# A nanobody against chromosomal protein MC1

A tryptophan stands out in the target site, at the start of a short helix just beyond a proline-containing loop. The target is chromosomal protein MC1 from Halobacteria, possibly a single domain of it, and the binder is a 122-residue nanobody. All structures and binding changes here are predicted by computer, not measured in the lab.

Target sequence: MVREDGKRNFVMLEDGEKTKQFTGEMPRQAALKAARRLDGYESYDSESDAEADPTEIRLLERGTDRVHIYHAWAWEDTAPNTKPGWMKENNVSSVMRGNVSKQRIEHTDT

Starting nanobody: QVQLVESGGGSVQPGGSLRLSCVVSGYTSSIDAYGWFRQVPGKGLEWVSGILREDDSEYYADSVKGRFTISQDNAKNTVYLQMNSLKPEDTAMYYCAAERLFPRTGGYERYWGKGTQVTVSS

The two are predicted to dock like this:
Amino acid sequence: MVREDGKRNFVMLEDGEKTKQFTGEMPRQAALKAARRLDGYESYDSESDAEADPTEIRLLERGTDRVHIYHAWAWEDTAPNTKPGWMKENNVSSVMRGNVSKQRIEHTDT
Amino acid sequence: QVQLVESGGGSVQPGGSLRLSCVVSGYTSSIDAYGWFRQVPGKGLEWVSGILREDDSEYYADSVKGRFTISQDNAKNTVYLQMNSLKPEDTAMYYCAAERLFPRTGGYERYWGKGTQVTVSS
């Protein structure tokens, strides 16, 4: 039996190769998860500095021919005031944040 | 009240991968965050990774950044730890934890799983 929870699955394409998978009810949710996991990411201290140097991410929606194209950026921000115990115990003072800007949808060739 | 059960541990050679799972049950609506910890025999607990339940923000100890990925599926009350590029020093008993936060006092309650053994040896 196949069913489902209504969530969509996306596969990141890097140099045309399928790599990491992300889930989300909307493509943007998957893109935000991907932005926080960019390989080769250089640390930025602010969103505006990171936004000036975005990375293109390409998310193939599984079961379709749609490739969602986003510009993505990530930066270190201060950790929230309401911290988990493990965050306090380990002096975690920053968090990796990410944001994205939708660019377009491309369709895969057959 | 809150129970956690880990699975997915085992033995693997250096460079290998394992995926740990943690099923959380009981009164889960009060849980605000999850974490993975590990303990090498004769040493204290070491925090490995954490995730906030509400916004999925992920946190990692420096020793595992880039190699481990924490995730959650709140519909299944399950937390995962994908461990790649494993090294002998990753050998430990791995524990899942769930935390309830009390923002007004800055306190928290933490609930532990039983642990699952990960052994990395050549």

Numbering runs sequentially along each chain, not by an antibody scheme. Every substitution is in the nanobody, and each mutant is built on and compared with the working design, the best so far. The starting sequence has no reliably placed binding pose.

## CDR2 and the target's arginine helix

D55S/R104S scores about level with the start. Removing a negative charge from CDR2 and a positive one from CDR3 leaves the pose unresolved, so there are no contacts to interpret. Neither substitution is kept.

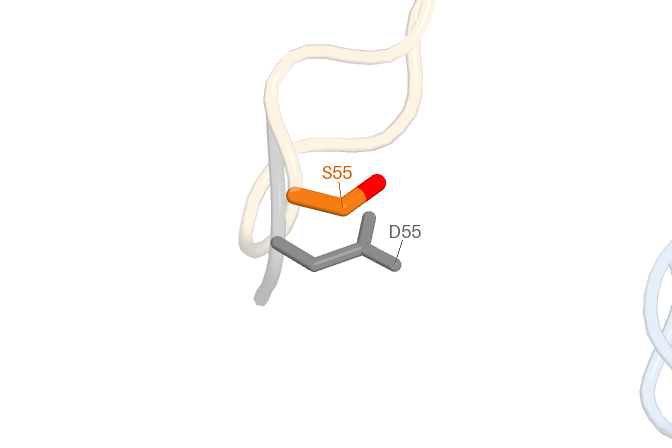
Close-up of D55S, with the old side chain gray and the new one orange; target residues, blue in these close-ups, are too distant to be drawn here. Only one of the repeated predictions is pictured each time, with dashes for its possible hydrogen bonds; the text counts only contacts that most of the models share.

L52E/E58L, both in CDR2, brings a large predicted gain, and a defined pose appears. Binder E52 rests against target P84. Binder L58 lies on target R36 and R37, and its backbone hydrogen-bonds to that of target M96. Leucine plausibly suits the hydrocarbon stems of these arginines, though the two substitutions share the credit. This becomes the working design.

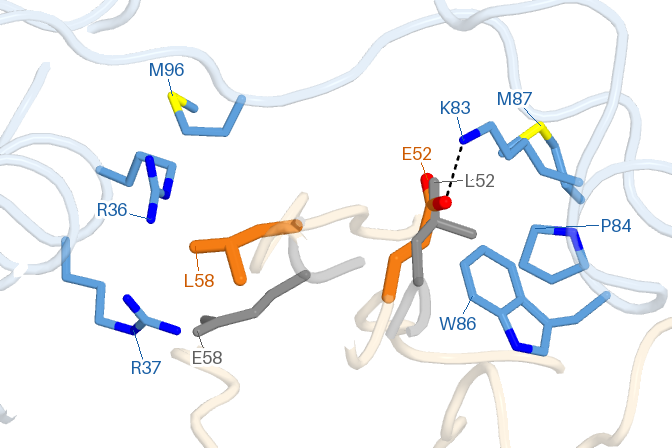
L52E/E58L with target R36, R37, K83, P84 and M96.

With L58A, computed binding falls steeply. The model can no longer place the binder with confidence. Alanine could still make the backbone bond to target M96, so the likely cost is the missing side-chain bulk against the two arginines.

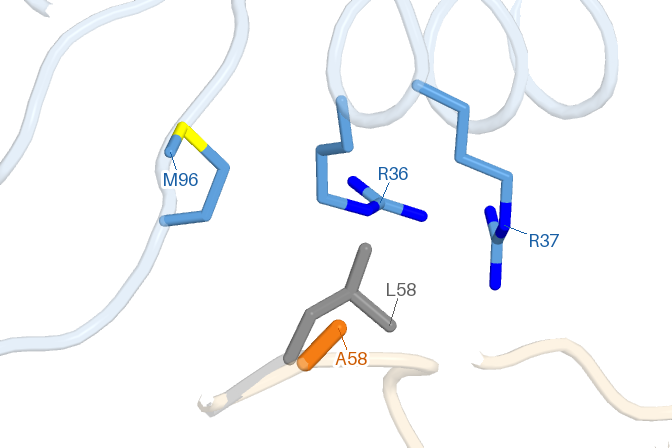
L58A laid onto the earlier design's pose, with target R36, R37 and M96.

D56T/L58V scores far below the working design and has no dependable pose. Binder D56 normally forms salt bridges with target R36 and R37, packs against R36 and hydrogen-bonds to it through the binder backbone. Threonine removes the charge while valine shortens the neighboring hydrophobic side chain, and either could be responsible.

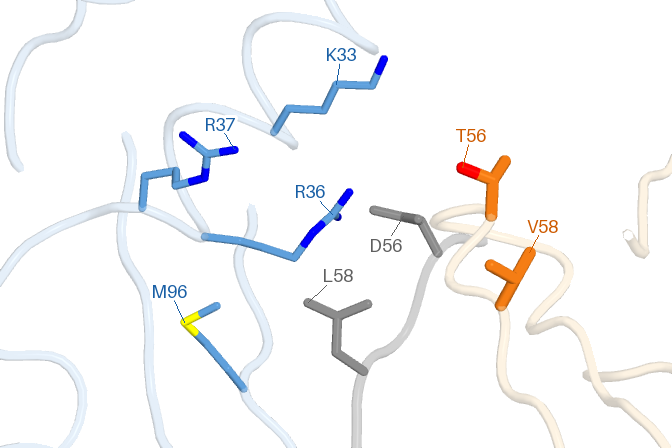
D56T/L58V with target K33, R36, R37 and M96.

D56T alone also gives a large predicted loss, again with the pose unresolved. This substitution is therefore enough to cause the collapse, and valine's own effect remains unknown. A carboxylate facing the paired arginines appears central to anchoring CDR2.

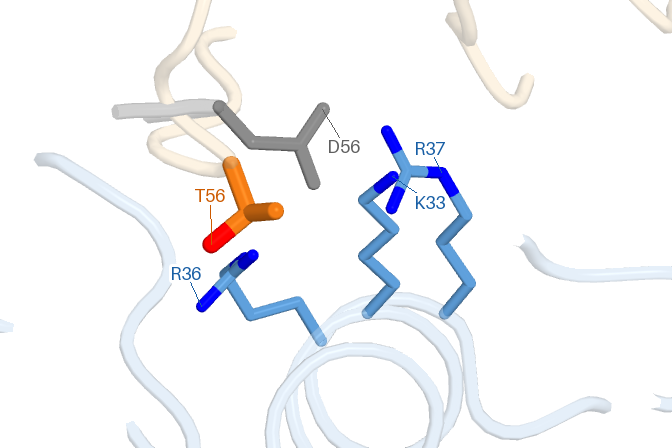
D56T laid onto the earlier design's pose, with target K33, R36 and R37.

## The W86 and R36 patches of the target

Y34K, in CDR1, sends computed binding down. The backbone of binder Y34 hydrogen-bonds to target W86, whereas lysine only grazes that tryptophan. New packing between binder L58 and target M96 does not compensate. Since the lost bond comes from the main chain, the tyrosine may act indirectly, by holding this part of the nanobody in shape.

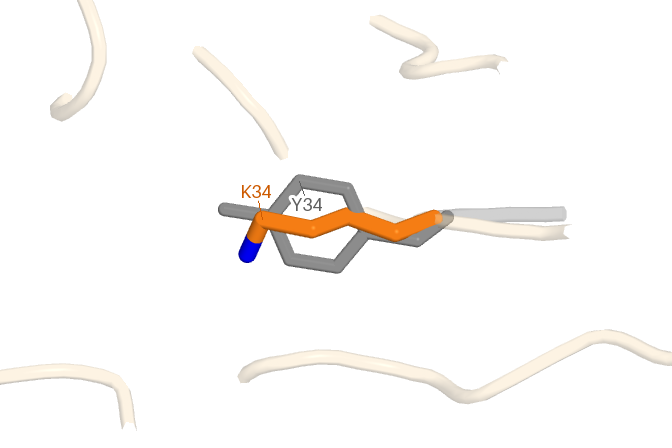
Y34K, with no target residue near enough to be drawn.

The CDR3 pair E99I/R110I produces a large predicted loss, and no reliable pose remains. In the working design, binder E99 packs against target G85 and W86 and hydrogen-bonds to the backbone of both, while binder R110 forms a salt bridge with target E89. Isoleucine side chains can make none of these polar bonds, but the mutant does not reveal which position matters more.

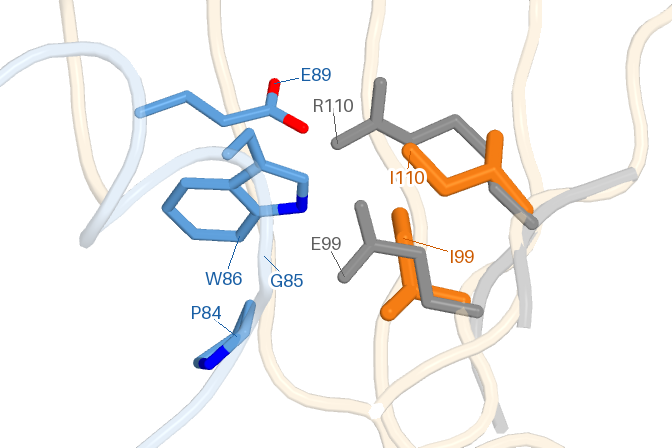
E99I/R110I laid onto the earlier design's pose, with target P84, G85, W86 and E89.

Y34H/L58F scores below the working design. Binder H34 keeps the backbone bond to target W86. Binder F58 still covers target R36 and R37 but lacks the backbone pairing with M96. Nearby, binder D56 loses its packing and salt bridge with R36, and binder T69 leaves R37, although binder D55 gains a backbone bond to R36. The larger ring may displace CDR2, but a cost from the histidine cannot be excluded.

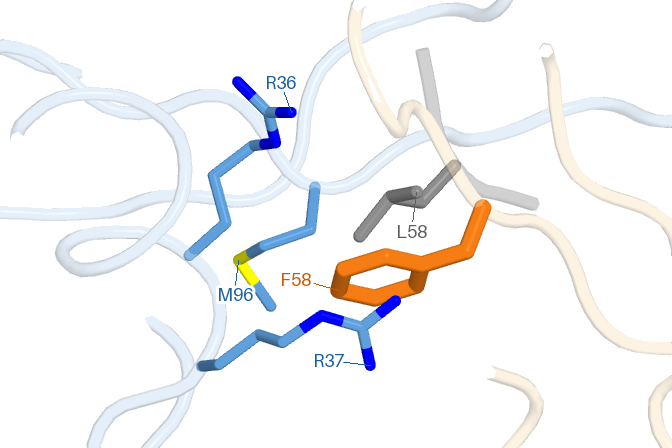
L58F with target R36, R37 and M96.

For L58H/Y108H, the predicted loss is large. Binder H58 packs on both arginines and hydrogen-bonds to the backbone of target R36, yet the M96 pairing disappears again. In CDR3, H108 stays on target G85 without the tyrosine's hydrogen bond to target E89.

Other contacts shift too. Binder D56 gives up its packing and backbone bond with R36 and leans on target K33, while binder Y34 loses its bond to W86. Binder E54 gains a salt bridge with target K7, and binder D55 a backbone bond to R36. These new contacts apparently cannot replace the old arrangement.

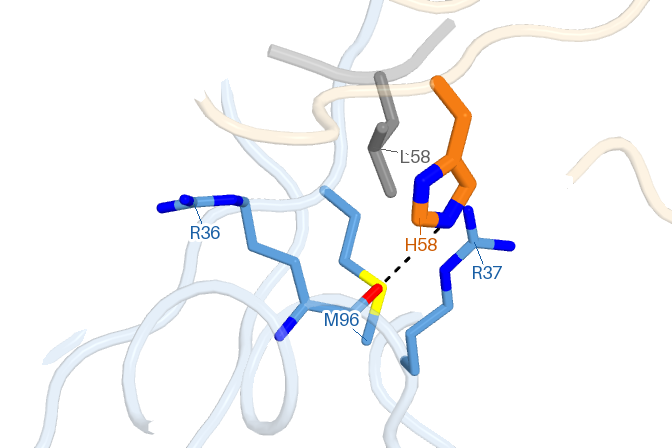
L58H with target R36, R37 and M96.

Computed binding drops sharply with Y59I in CDR2. Binder Y59 spans a mostly hydrophobic patch made of target W86, M87, V92, S94 and V95, and with isoleucine the pose becomes uncertain. Hydrophobicity alone seems insufficient here, probably because the patch needs the reach and flat face of a ring.

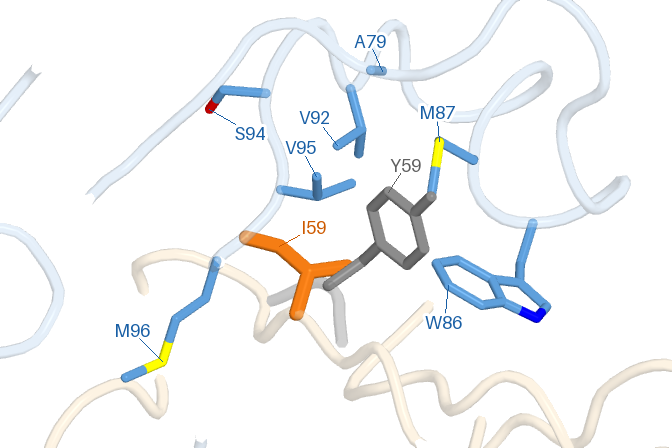
Y59I with target W86, M87, V92, S94 and V95.

Y34F/D55S scores above the working design and replaces it. Binder F34 keeps the backbone bond to target W86, and S55 only brushes target R36, as the aspartate did. The contacts do not explain the gain, and neither substitution can be credited alone.

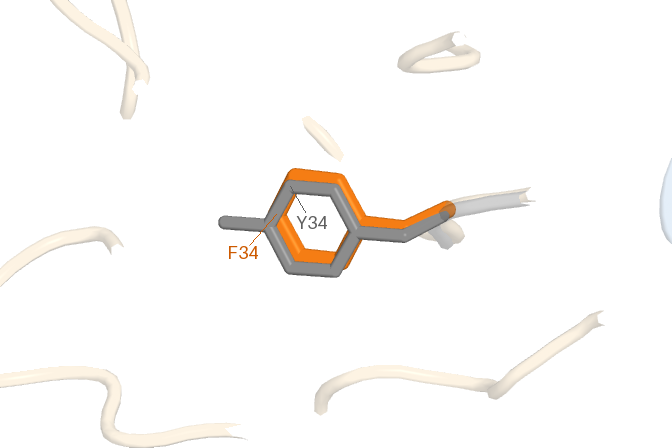
Y34F, with no target residue within drawing range.

D56E/G106Q leads to a large predicted loss. In CDR3, binder Q106 preserves glycine's backbone bond to target K88. The longer E56 keeps a salt bridge with target R37, bonds to it through the binder backbone and packs on target K33, but it leaves R36, to which binder S55 now bonds.

Binder L58 also loses R36 and its pairing with target M96, and binder E52 comes off target P84. The rearrangement suggests that length matters at position 56 as well as charge, although the glutamine may contribute.

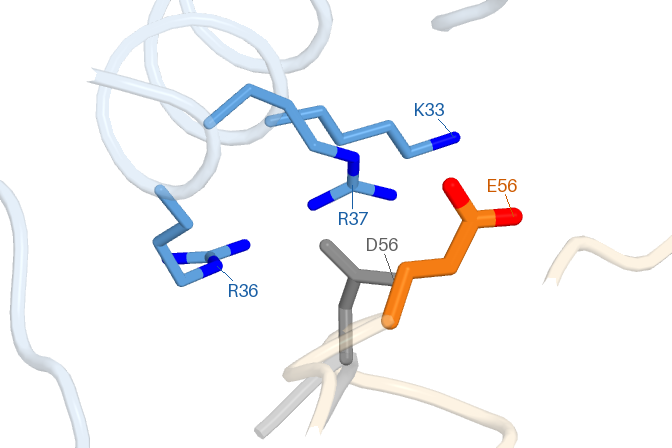
D56E with target K33, R36 and R37.

S57V/Y59W, both in CDR2, scores far below the working design. Binder V57 packs on target V95, which the serine hardly reached. Binder W59 covers much of the tyrosine's patch, adding target P84 and dropping S94. In the framework, however, binder Y60 loses its packing on target M96 and binder G66 its backbone bond to target Y41. The added bulk may tilt the framework away from the target.

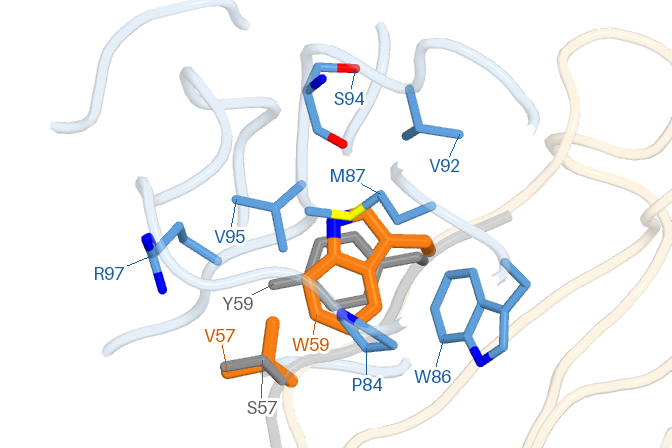
S57V/Y59W with target P84, W86, M87, V92, S94 and V95.

## CDR3, CDR2 and the faces they meet

L101Y, in CDR3, raises computed binding. Like leucine, the tyrosine packs on target K83 and P84, and its ring plausibly offers a broader surface to the lysine stem and the proline. Around it, binder A33 moves from P84 to target W86 and binder Y108 gains contact with P84. Binder E52 no longer packs on P84, and binder E99 loses its bond to the backbone of target G85. This mutant is the new working design.

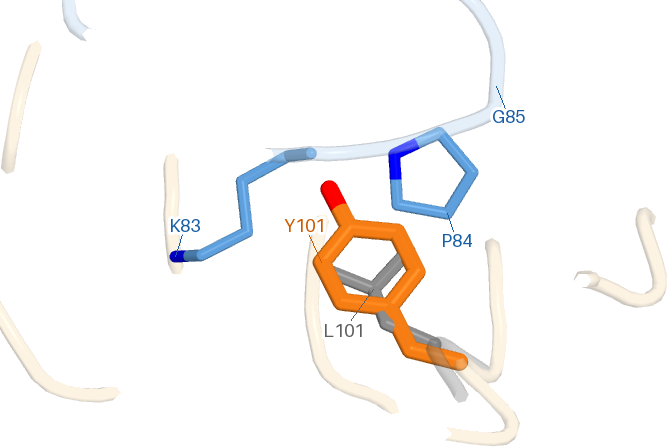
L101Y with target K83, P84 and G85.

L58E/R104Y causes a large predicted loss and leaves no trustworthy pose. Binder R104 has no consistent target contact, so suspicion falls mainly on the return to the starting glutamate at position 58. A negative charge might seem a natural match for target R36 and R37, but this position appears to favor hydrophobic packing against them.

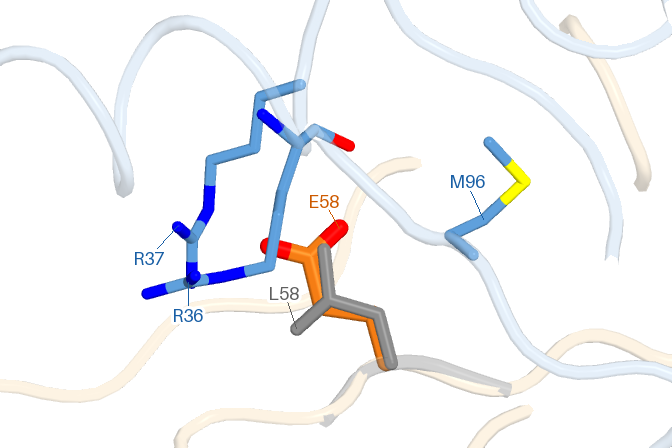
L58E laid onto the earlier design's pose, with target R36, R37 and M96.

E99Y scores below the working design. The tyrosine still packs on target G85 and W86 but lacks glutamate's hydrogen bond to the W86 backbone. Binder A33 and F34 also lose their contacts with W86. The carboxylate probably helps hold the tryptophan in register with CDR1, which packing alone does not achieve.

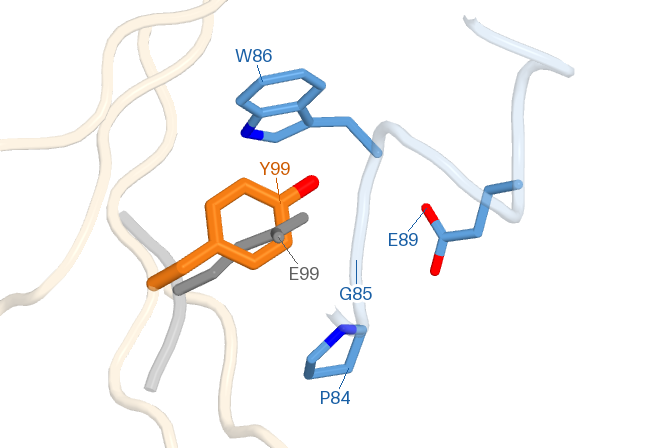
E99Y with target P84, G85, W86 and E89.

With S29Y/Y101T, computed binding goes down. Position 29 in CDR1 makes no lasting target contact with either side chain. Binder T101 leaves target K83 and scarcely reaches P84. Binder A33 returns to P84 and binder E99 regains its bond to target G85, but E99 loses its packing there, and both E99 and binder F34 lose their hydrogen bonds to target W86. The small side chain at position 101 is the likelier cause.

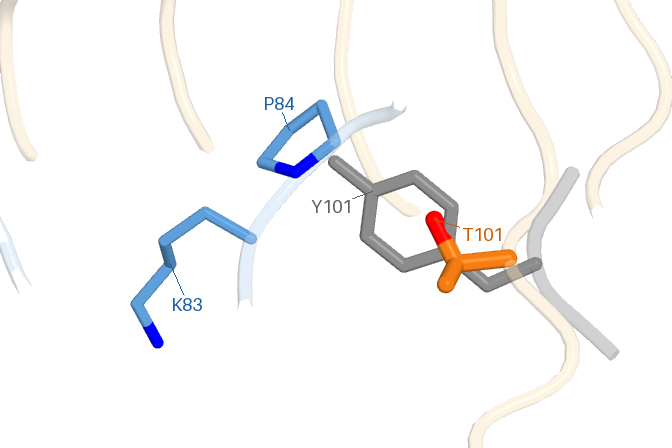
Y101T with target K83 and P84.

## The interface as a whole

The best design carries Y34F/L52E/D55S/E58L/L101Y. It scores far above the start and has a confidently predicted interface.

Final nanobody: QVQLVESGGGSVQPGGSLRLSCVVSGYTSSIDAFGWFRQVPGKGLEWVSGIERESDSLYYADSVKGRFTISQDNAKNTVYLQMNSLKPEDTAMYYCAAERYFPRTGGYERYWGKGTQVTVSS

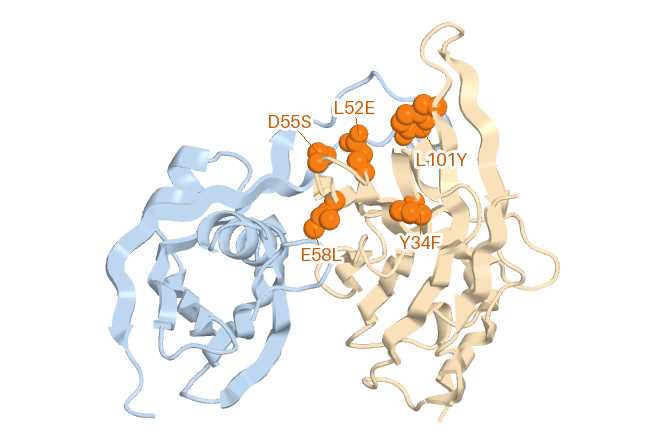
The whole final complex, with the target pale blue, the binder pale orange and the side chains that differ from the start as orange spheres.

At target R36 and R37, the predictions favor a short carboxylate at binder position 56 and leucine at 58, whose backbone pairs with target M96. On the patch formed by target W86, M87, V92 and V95, they favor tyrosine at binder position 59.

Around target K83 to W86, they favor glutamate at binder position 99 to bond with the W86 backbone, tyrosine at 101 to cover K83 and P84, and an aromatic residue at 34. In the final model, binder E52 forms a salt bridge with K83, and binder Y108 and R110 engage target E89, though none of these three was changed alone. Framework contacts, including binder W47 on W86 and binder Y60 on target Y41 and M96, are untested.

The predictions argue against removing the charge at 56 or 99, shrinking 58, replacing the ring at 59 with isoleucine and putting lysine at 34. With less certainty, because the evidence comes from paired substitutions, they also disfavor a longer acid at 56, a ring or charge at 58, extra bulk at 57 and 59, and a small side chain at 101.